Engineer: How does a small helical binder grip a surface where oily leucines, isoleucines and prolines lie among charged side chains and exposed backbone? That is the problem at this site on a DUF2867 domain-containing protein from Tepidiforma.

The target is: MPRRRTVTLDLDVIEEARGWYGLAGEPIPEPPPPTSEWLGRLIHWSKELQPYPGWKTVEFDFHHIFSPVESRWLRRGLLPREMEDKWLGIMAEGELLIARSWTRYIVTRIPYRLTDDGCVEAVGLVHSTPERRVDVDAVAYHISSILGWWTAGAWERISAYGVRKY

The starting 69-residue minibinder is: MSREEELEKFARILKRALDIYLNVVEWDEDEAEENPDGETLYAALVDTLIKEFGFTEEEVEEAIERVRR

Backbone model:
């Protein structure tokens, strides 16, 4: 009988991912208020999100409660700054959606609910994969890297040229 | 594409856009309408759907009403 494996955020991977931008160990600032331009970008990217064609999905147990500031960064989204940014993250329809930026194919969906205080509580994970075996450690590395950037506002705070904006 | 398929795509785009708007402003629908920043973002949502994605004002208003139910 199939067993649902557990994925957990890897704190070392999160810090490594943030370290790529010089943000390891730094306090996470509040996101700026969204502009009309930013909202328009979110809506535009969300229109093009679609399931990965021909791939299978695998479900994992995944539970995590994000901090208030991390939750506000999740609501803001993770949008590519340049062609080299290969991921996007959008919070929509009760899920955190992680997709390849070039194709808009969704690779990982993380269903969530809101705590009484408005924090994002992840309550599962659905990962898209070709017909090959899924490595749970690779999934953990994948989500820890992307959520590490997303929850810290890394792509807003550090330009694609590596210049720190704040 | 058939008329029905076009309507389904339209509804999906609008529903997702409204959900994103609400998630961005971090309040329920009633609080968003009273918040000055939410009202500003509401106008941006409407303008984006009309000007950049080709929806009519009537289509946007209808979609918002359905979500609020």
């Amino acid at each position: 009988m199939p067993r649902r494996r557990t994925v957990t955020l890897d704190l070392d991977v999160i810090e490594e991912a943030r370290g790529w931008y010089g943000l390891a160990g730094e306090p996470i600032p509040e996101p700026p208020p969204p502009t009309s331009e930013w909202l328009g970008r979110l809506i535009h990217w969300s229109k093009e999100l679609q399931p990965y064609p021909g791939w299978k999905t695998v479900e994992f147990d995944f539970h995590h409660i994000f901090s208030p500031v991390e939750s506000r960064w999740l609501r803001r989204g993770l949008l590519p700054r340049e062609m080299e940014d290969k991921w996007l993250g959008i919070m929509a329809e009760g899920e955190l959606l992680i997709a390849r930026s070039w194709t808009r194919y969704i690779v990982t969906r993380i269903p969530y609910r809101l705590t009484d205080d408005g924090c994002v509580e992840a309550v599962g994970l659905v990962h898209s994969t070709p017909e090959r075996r899924v490595d749970v450690d690779a999934v953990a590395y994948h989500i820890s890297s992307i959520l590490g950037w997303w929850t810290a506002g890394a792509w807003e705070r550090i330009s694609a040229y590596g210049v720190r904006k704040y | 594409m058939s008329r029905e398929e076009e309507l389904e795509k339209f509804a999906r785009i609008l529903k997702r856009a409204l959900d994103i708007y609400l998630n961005v402003v971090e309040w329920d629908e009633d609080e968003a309408e009273e918040n000055p920043d939410g009202e500003t973002l509401y106008a941006a949502l409407v303008d984006t759907l009309i000007k950049e994605f080709g929806f009519t004002e009537e289509e946007v208003e209808e979609a918002i009403e359905r979500v609020r139910r």

Analyst: All structures and outcomes here are model predictions, and experiments might show something different. The binder's first helix sets I20 against target L42, I90 and A92, while its R16 and N23 hydrogen bond to target backbone. The second helix rests on target L39 and I43. Each step is compared with the reference, the best design so far.

Engineer: What happens with R to Q at position 12 in the first helix, together with L to Y at position 45 in the second?

Analyst: The pair is predicted to diminish binding. Binder R12 has no steady partner, and L45 only grazes target L39 and I43. The mutant cannot be placed reliably on the target. Tyrosine may be too bulky, but neither mutation can be blamed separately.

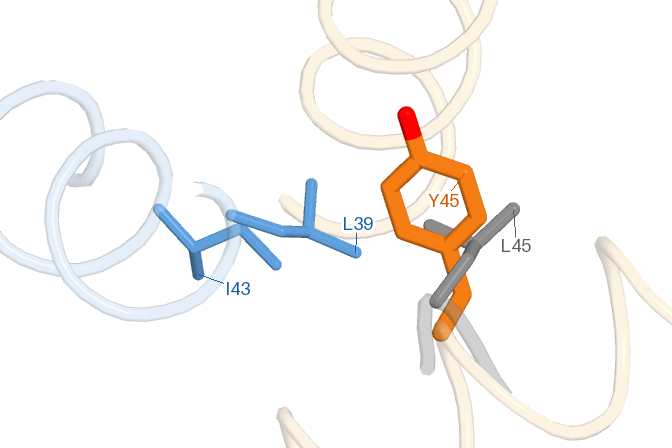
L to Y at position 45 near target L39 and I43, with the old side chain gray, the new one orange and target residues blue. These views use one predicted model apiece and draw its polar contacts as dashes; some don't hold up in repeat predictions, and the text doesn't count them.

Engineer: And D to S at position 19, in the first helix?

Analyst: That is predicted to boost binding, and S19 enters the reference. Serine keeps the packing on target A92 and the hydrogen bond to the E93 backbone, and adds packing on E93. Removing a negative charge beside that glutamate probably helps. Elsewhere, binder W27 gains contact with target P31, R72 and R76, while binder E26 loses its salt bridge to target R75.

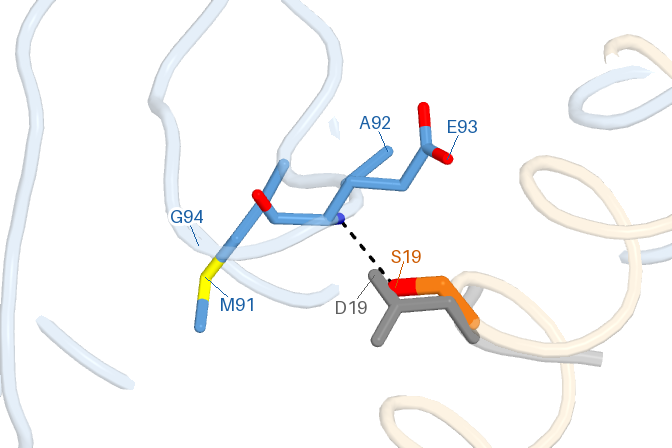
D to S at position 19, beside target A92 and E93.

Engineer: What about L to A at position 41, in the second helix?

Analyst: Binding is predicted to diminish. The leucine rests against target L39, whereas the alanine design has no dependable bound arrangement. A lone methyl group is probably too short to maintain that hydrophobic contact.

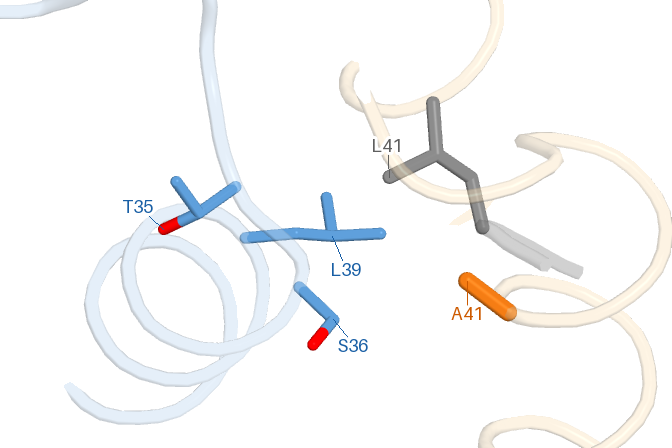
L to A at position 41, with target T35, S36 and L39.

Engineer: How does W to M at position 27, late in the first helix, fare?

Analyst: Predicted binding is about the same, so the reference keeps tryptophan. Its ring touches target P31, P32, P34, R72 and R76, while methionine finds no lasting partner. New packing by binder N23 on target M91, and binder E26 on target R72 and R75, may compensate.

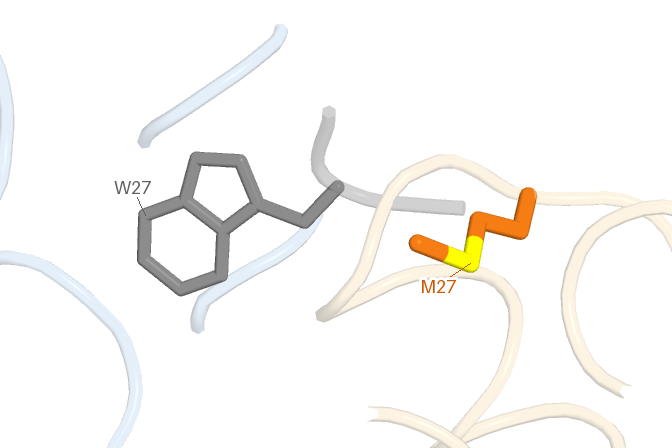
W to M at position 27, with the old binder laid onto the new pose and no target residue close enough to draw.

Engineer: In the binder's loop, what does P to L at position 36 do?

Analyst: It is predicted to diminish binding. Proline touches target T35, and leucine extends this to P34, S36 and L39, so the local contacts do not explain the result. Binder E52 does lose its packing on target K47, which may indicate a cost elsewhere.

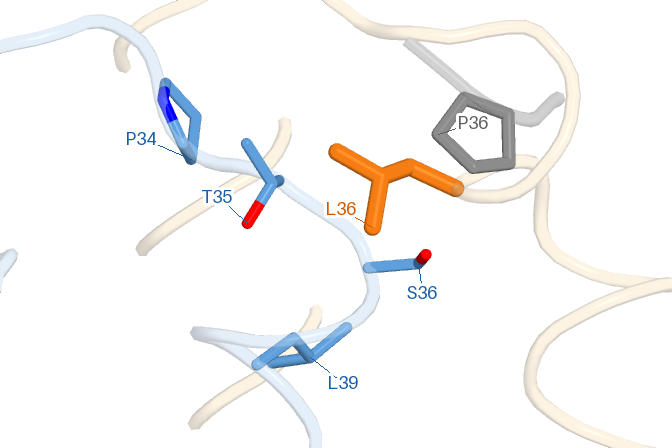
P to L at position 36 near target P34, T35, S36 and L39, with the old binder overlaid on the new pose.

Engineer: Take R to A at position 16, midway along the first helix.

Analyst: This step is predicted to diminish binding sharply. Arginine hydrogen bonds to the backbone of target S46 and L49, packs against both, and forms a salt bridge with E93. Alanine cannot supply those polar interactions and offers little packing in exchange, which may be why no reliable pose emerges.

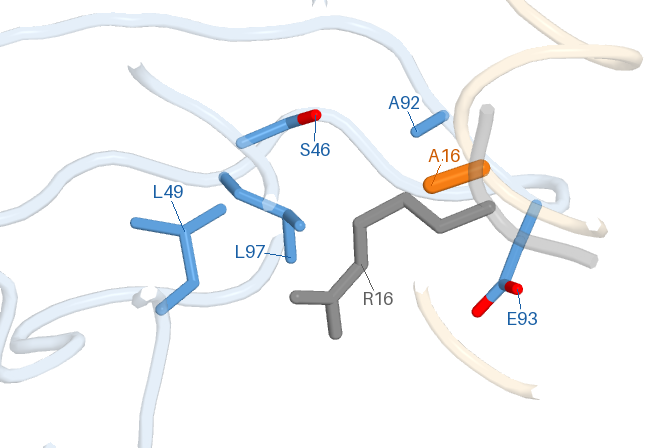
R to A at position 16, among target S46, L49 and E93.

Engineer: And R to I at position 16?

Analyst: Predicted binding diminishes, though less severely. Isoleucine merely brushes target S46, A92 and E93, and binder I20 loses contact with target A92. In this setting, such light packing apparently fails to repay the loss of arginine's hydrogen bonds and salt bridge.

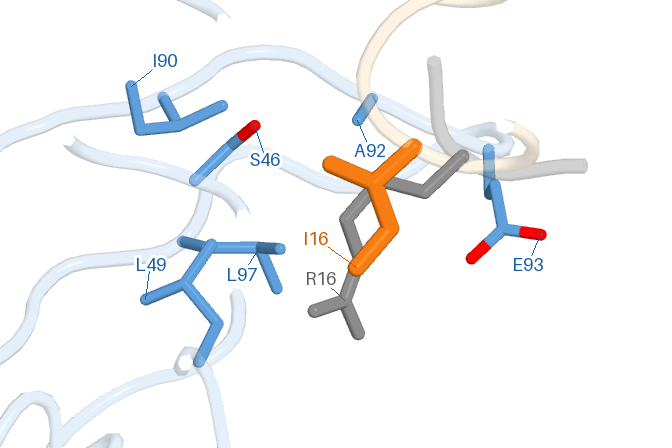
R to I at position 16, near target S46, A92 and E93.

Engineer: What follows from N to T at position 35, in the loop?

Analyst: Binding is predicted to hold roughly level, and the reference stays. Asparagine lies against target P33 and P34, while threonine only skims P33. Binder N23 gains a backbone hydrogen bond with target R75. The lost proline packing seems minor or easily offset.

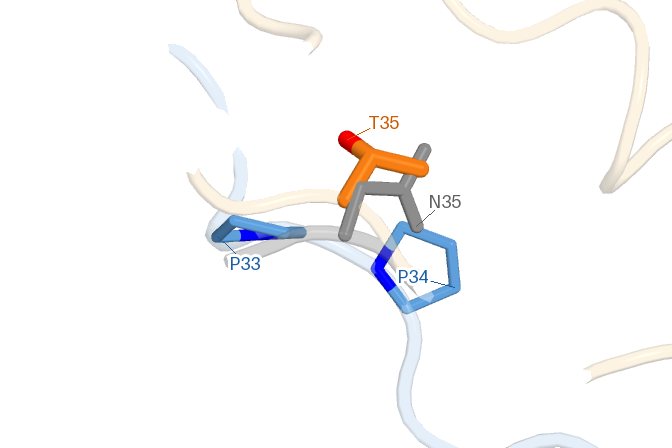
N to T at position 35, beside target P33 and P34.

Engineer: How about F to R at position 53, in the second helix?

Analyst: The mutation is predicted to diminish binding. Phenylalanine lies against target K47, but arginine makes no steady contact. Lysine's hydrocarbon stem can support a ring, whereas its charge probably discourages another cation. Binder T48 also loses target I43, and binder E52 its hydrogen bond to target H44.

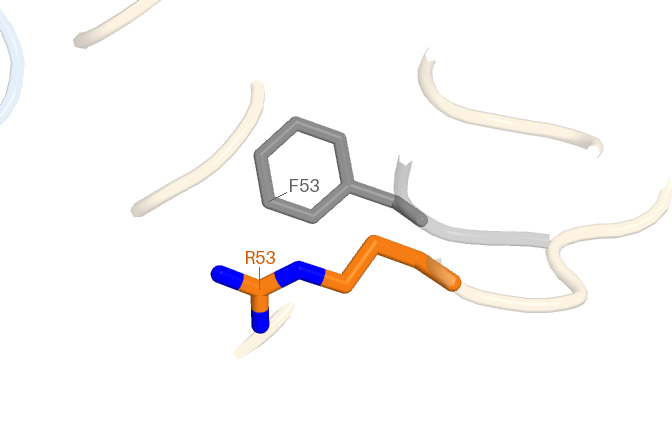
F to R at position 53, with the old binder overlaid on the new pose and no target residue near enough to show.

Engineer: In the same helix, what of A to V at position 44?

Analyst: Diminished binding is the prediction. Valine keeps alanine's contact with target S36 and adds L39, but binder I13 and E52 both stop packing on target K47. The larger side chain may nudge the helices out of their fit.

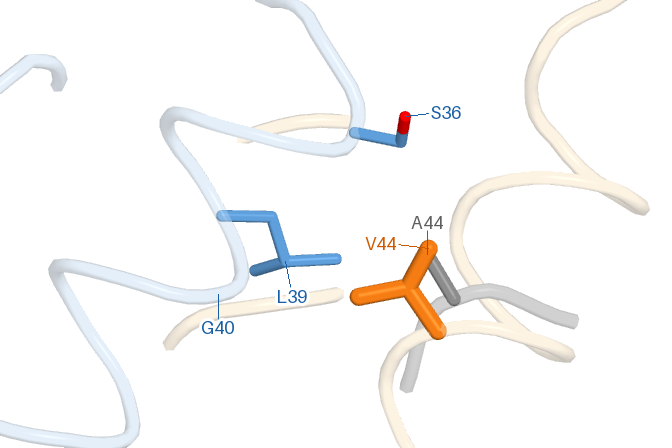
A to V at position 44, with target S36, L39 and G40.

Engineer: Back in the loop, what does P to E at position 36 give?

Analyst: It is predicted to boost binding, so E36 joins S19 in the reference. Glutamate retains the contact with target T35 and hydrogen bonds to both the side chain and backbone of target S36. Exposed donors near the start of a helix suit a carboxylate, which could explain why glutamate helps where leucine does not.

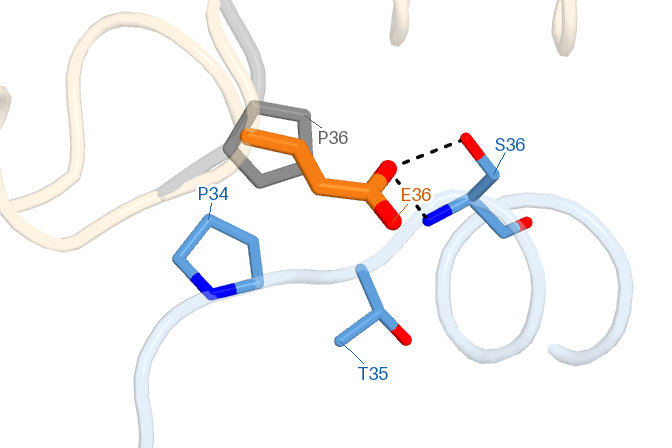
P to E at position 36, beside target P34, T35 and S36.

Engineer: What about N to R at position 23, in the first helix?

Analyst: Binding is predicted to diminish greatly. Asparagine hydrogen bonds to the backbone of target M91. Arginine touches M91 without that bond and brings its positive charge close to target R75, a likely source of repulsion. Binder E36 also loses its bond to the target S36 backbone.

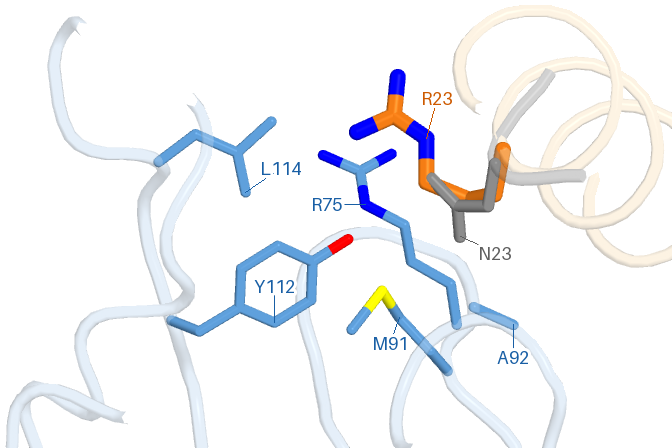
N to R at position 23, near target R75 and M91.

Engineer: And D to Q at position 28, also in the first helix?

Analyst: Predicted binding hardly changes, so aspartate stays. Its salt bridge with target R72 gives way to glutamine's packing on target P34 and a hydrogen bond to that proline's backbone. The exchange appears about even.

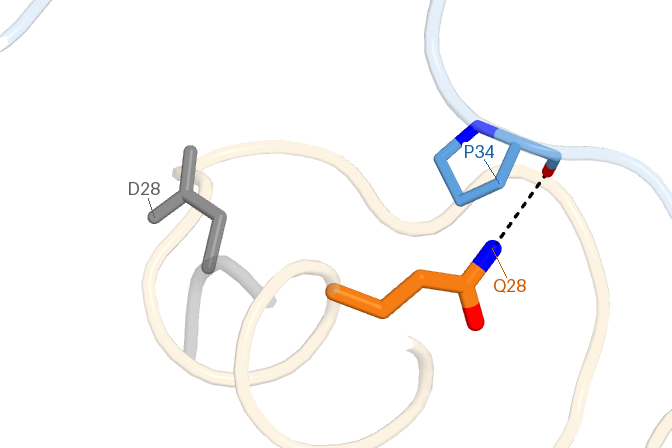
D to Q at position 28 beside target P34, with the old binder laid onto the new pose.

Engineer: How does A to D at position 44 compare?

Analyst: It is predicted to diminish binding. Alanine's packing on target S36 becomes a hydrogen bond, while binder S19 loses target A92 and binder E36 loses target T35. Stripping water from a carboxylate may cost more than the bond returns. Taken with valine, this suggests a position that prefers something small.

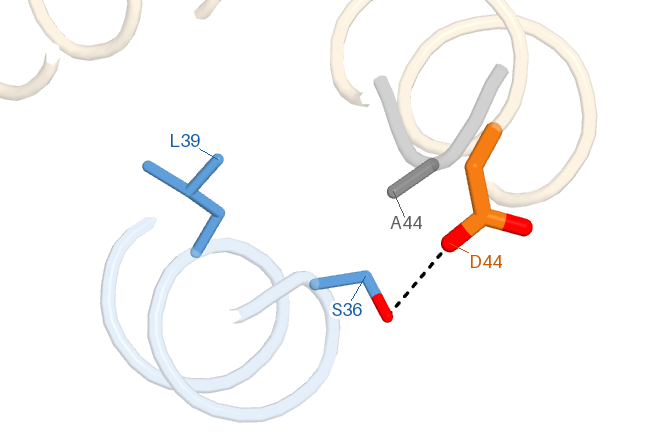
A to D at position 44, near target S36 and L39.

Engineer: Suppose R to K at position 16 comes with N to Y at position 35.

Analyst: Together they are predicted to diminish binding. Lysine preserves the salt bridge with target E93 but lacks arginine's bonds to the S46 and L49 backbone. Tyrosine touches target P33, as asparagine does. The missing hydrogen bonds are a plausible cause, although this step does not separate the mutations.

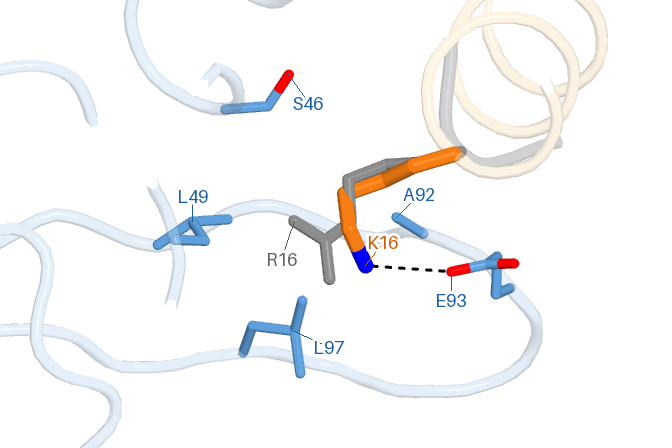
R to K at position 16, among target S46, L49 and E93.

Engineer: What does V to L at position 24 do in the first helix?

Analyst: A boost in binding is predicted, and L24 is carried forward. Valine reaches only target P34, while leucine also reaches L39 and L42. The extra carbon seems to fill hydrophobic space, at the modest price of binder E36's packing on target S36.

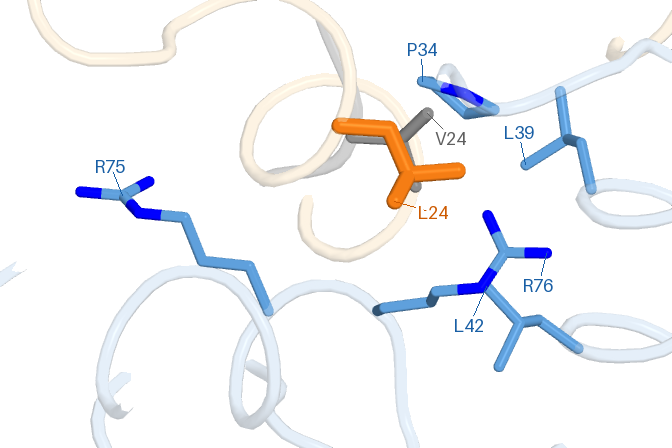
V to L at position 24, with target P34, L39 and L42.

Engineer: And R to N at position 16?

Analyst: That is predicted to diminish binding steeply. In this reference, arginine packs against target S46 and bonds to its backbone. Asparagine hydrogen bonds to S46 and keeps a backbone bond with target E93, but loses the packing, as binder E52 does on target K47. Shorter reach may matter, though these changes hardly explain so large a drop.

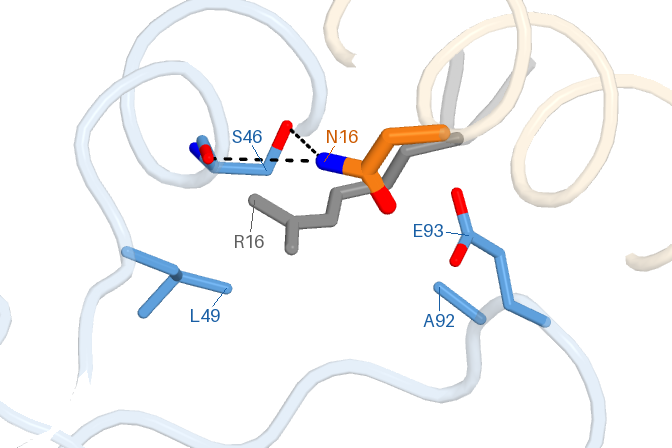
R to N at position 16, near target S46 and E93.

Engineer: What about R to I at position 16 combined with W to L at position 27?

Analyst: The combination is predicted to boost binding, and both mutations enter the reference. Isoleucine trades arginine's contacts with target S46 and E93 for packing on A92. Where tryptophan touches target P31 and R72, leucine fits against P34, R72, R75 and R76, probably using the arginines' hydrocarbon stems. Binder K15 gains target E93, binder L24 gains target W38, and binder N23 hydrogen bonds to target R75.

Isoleucine alone is unfavorable in an earlier reference, so its effect seems to depend on its surroundings. Leucine at 27 never appears alone, and the credit belongs to the pair.

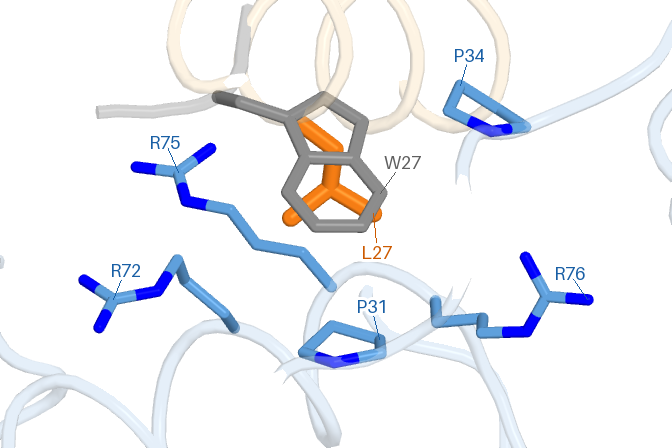
W to L at position 27 near target P31, P34, R72, R75 and R76, with the old binder overlaid on the new pose.

Engineer: How does L to F at position 41 fare?

Analyst: Predicted binding diminishes markedly. Leucine now only grazes target P34, T35, S36 and L39, and phenylalanine presses against them all. Meanwhile binder K15 and I16 lose their packing on target E93 and A92, and binder N23 its hydrogen bond to target R75. The ring may act as a wedge that displaces the first helix.

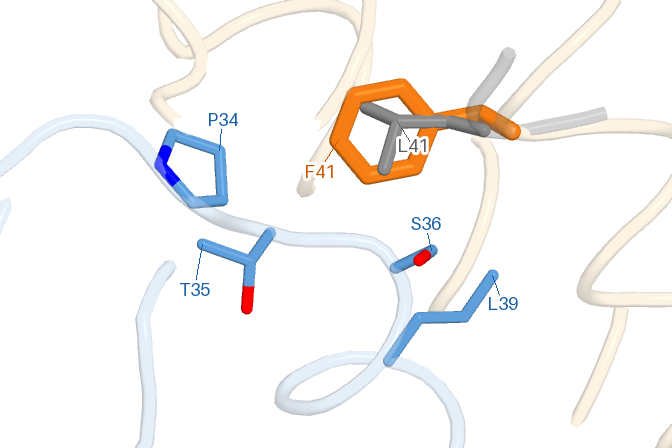
L to F at position 41, with target P34, T35, S36 and L39.

Engineer: Which design comes out best overall?

Analyst: The one carrying I16, S19, L24, L27 and E36, which is predicted to bind far better than the start, with a confidently modelled interface.

Its sequence is: MSREEELEKFARILKIALSIYLNLVELDEDEAEENEDGETLYAALVDTLIKEFGFTEEEVEEAIERVRR

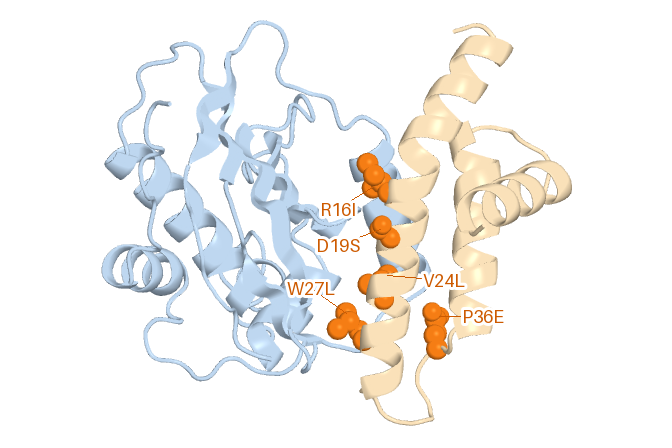
The whole final complex, with the target pale blue, the binder pale orange and side chains that differ from the start as orange spheres.

Engineer: So what does this target want from a binder?

Analyst: The predictions favor an aliphatic face on the first helix, with binder I20 on target L42 and I90, and binder L24 reaching target P34, W38, L39 and L42. Beside it, they favor compact, neutral hydrogen bonders, with binder S19 and N23 engaging the backbone of target E93 and M91. Position 16 does best with arginine while 27 is tryptophan, but I16 paired with L27 does better still.

On the second helix, they favor a medium-sized leucine at 41, a small alanine at 44, and phenylalanine at 53 against target K47, which also forms a salt bridge with binder E52. Glutamate is preferred at loop position 36, although its bonds to target S36 are not evident in the final interface.

They disfavor an acid at 19, arginine at 23 or 53, short side chains at 16, leucine at 36, added bulk at 44, and either alanine or phenylalanine at 41. Extra local contact appears to help only when the rest of the binder stays well seated.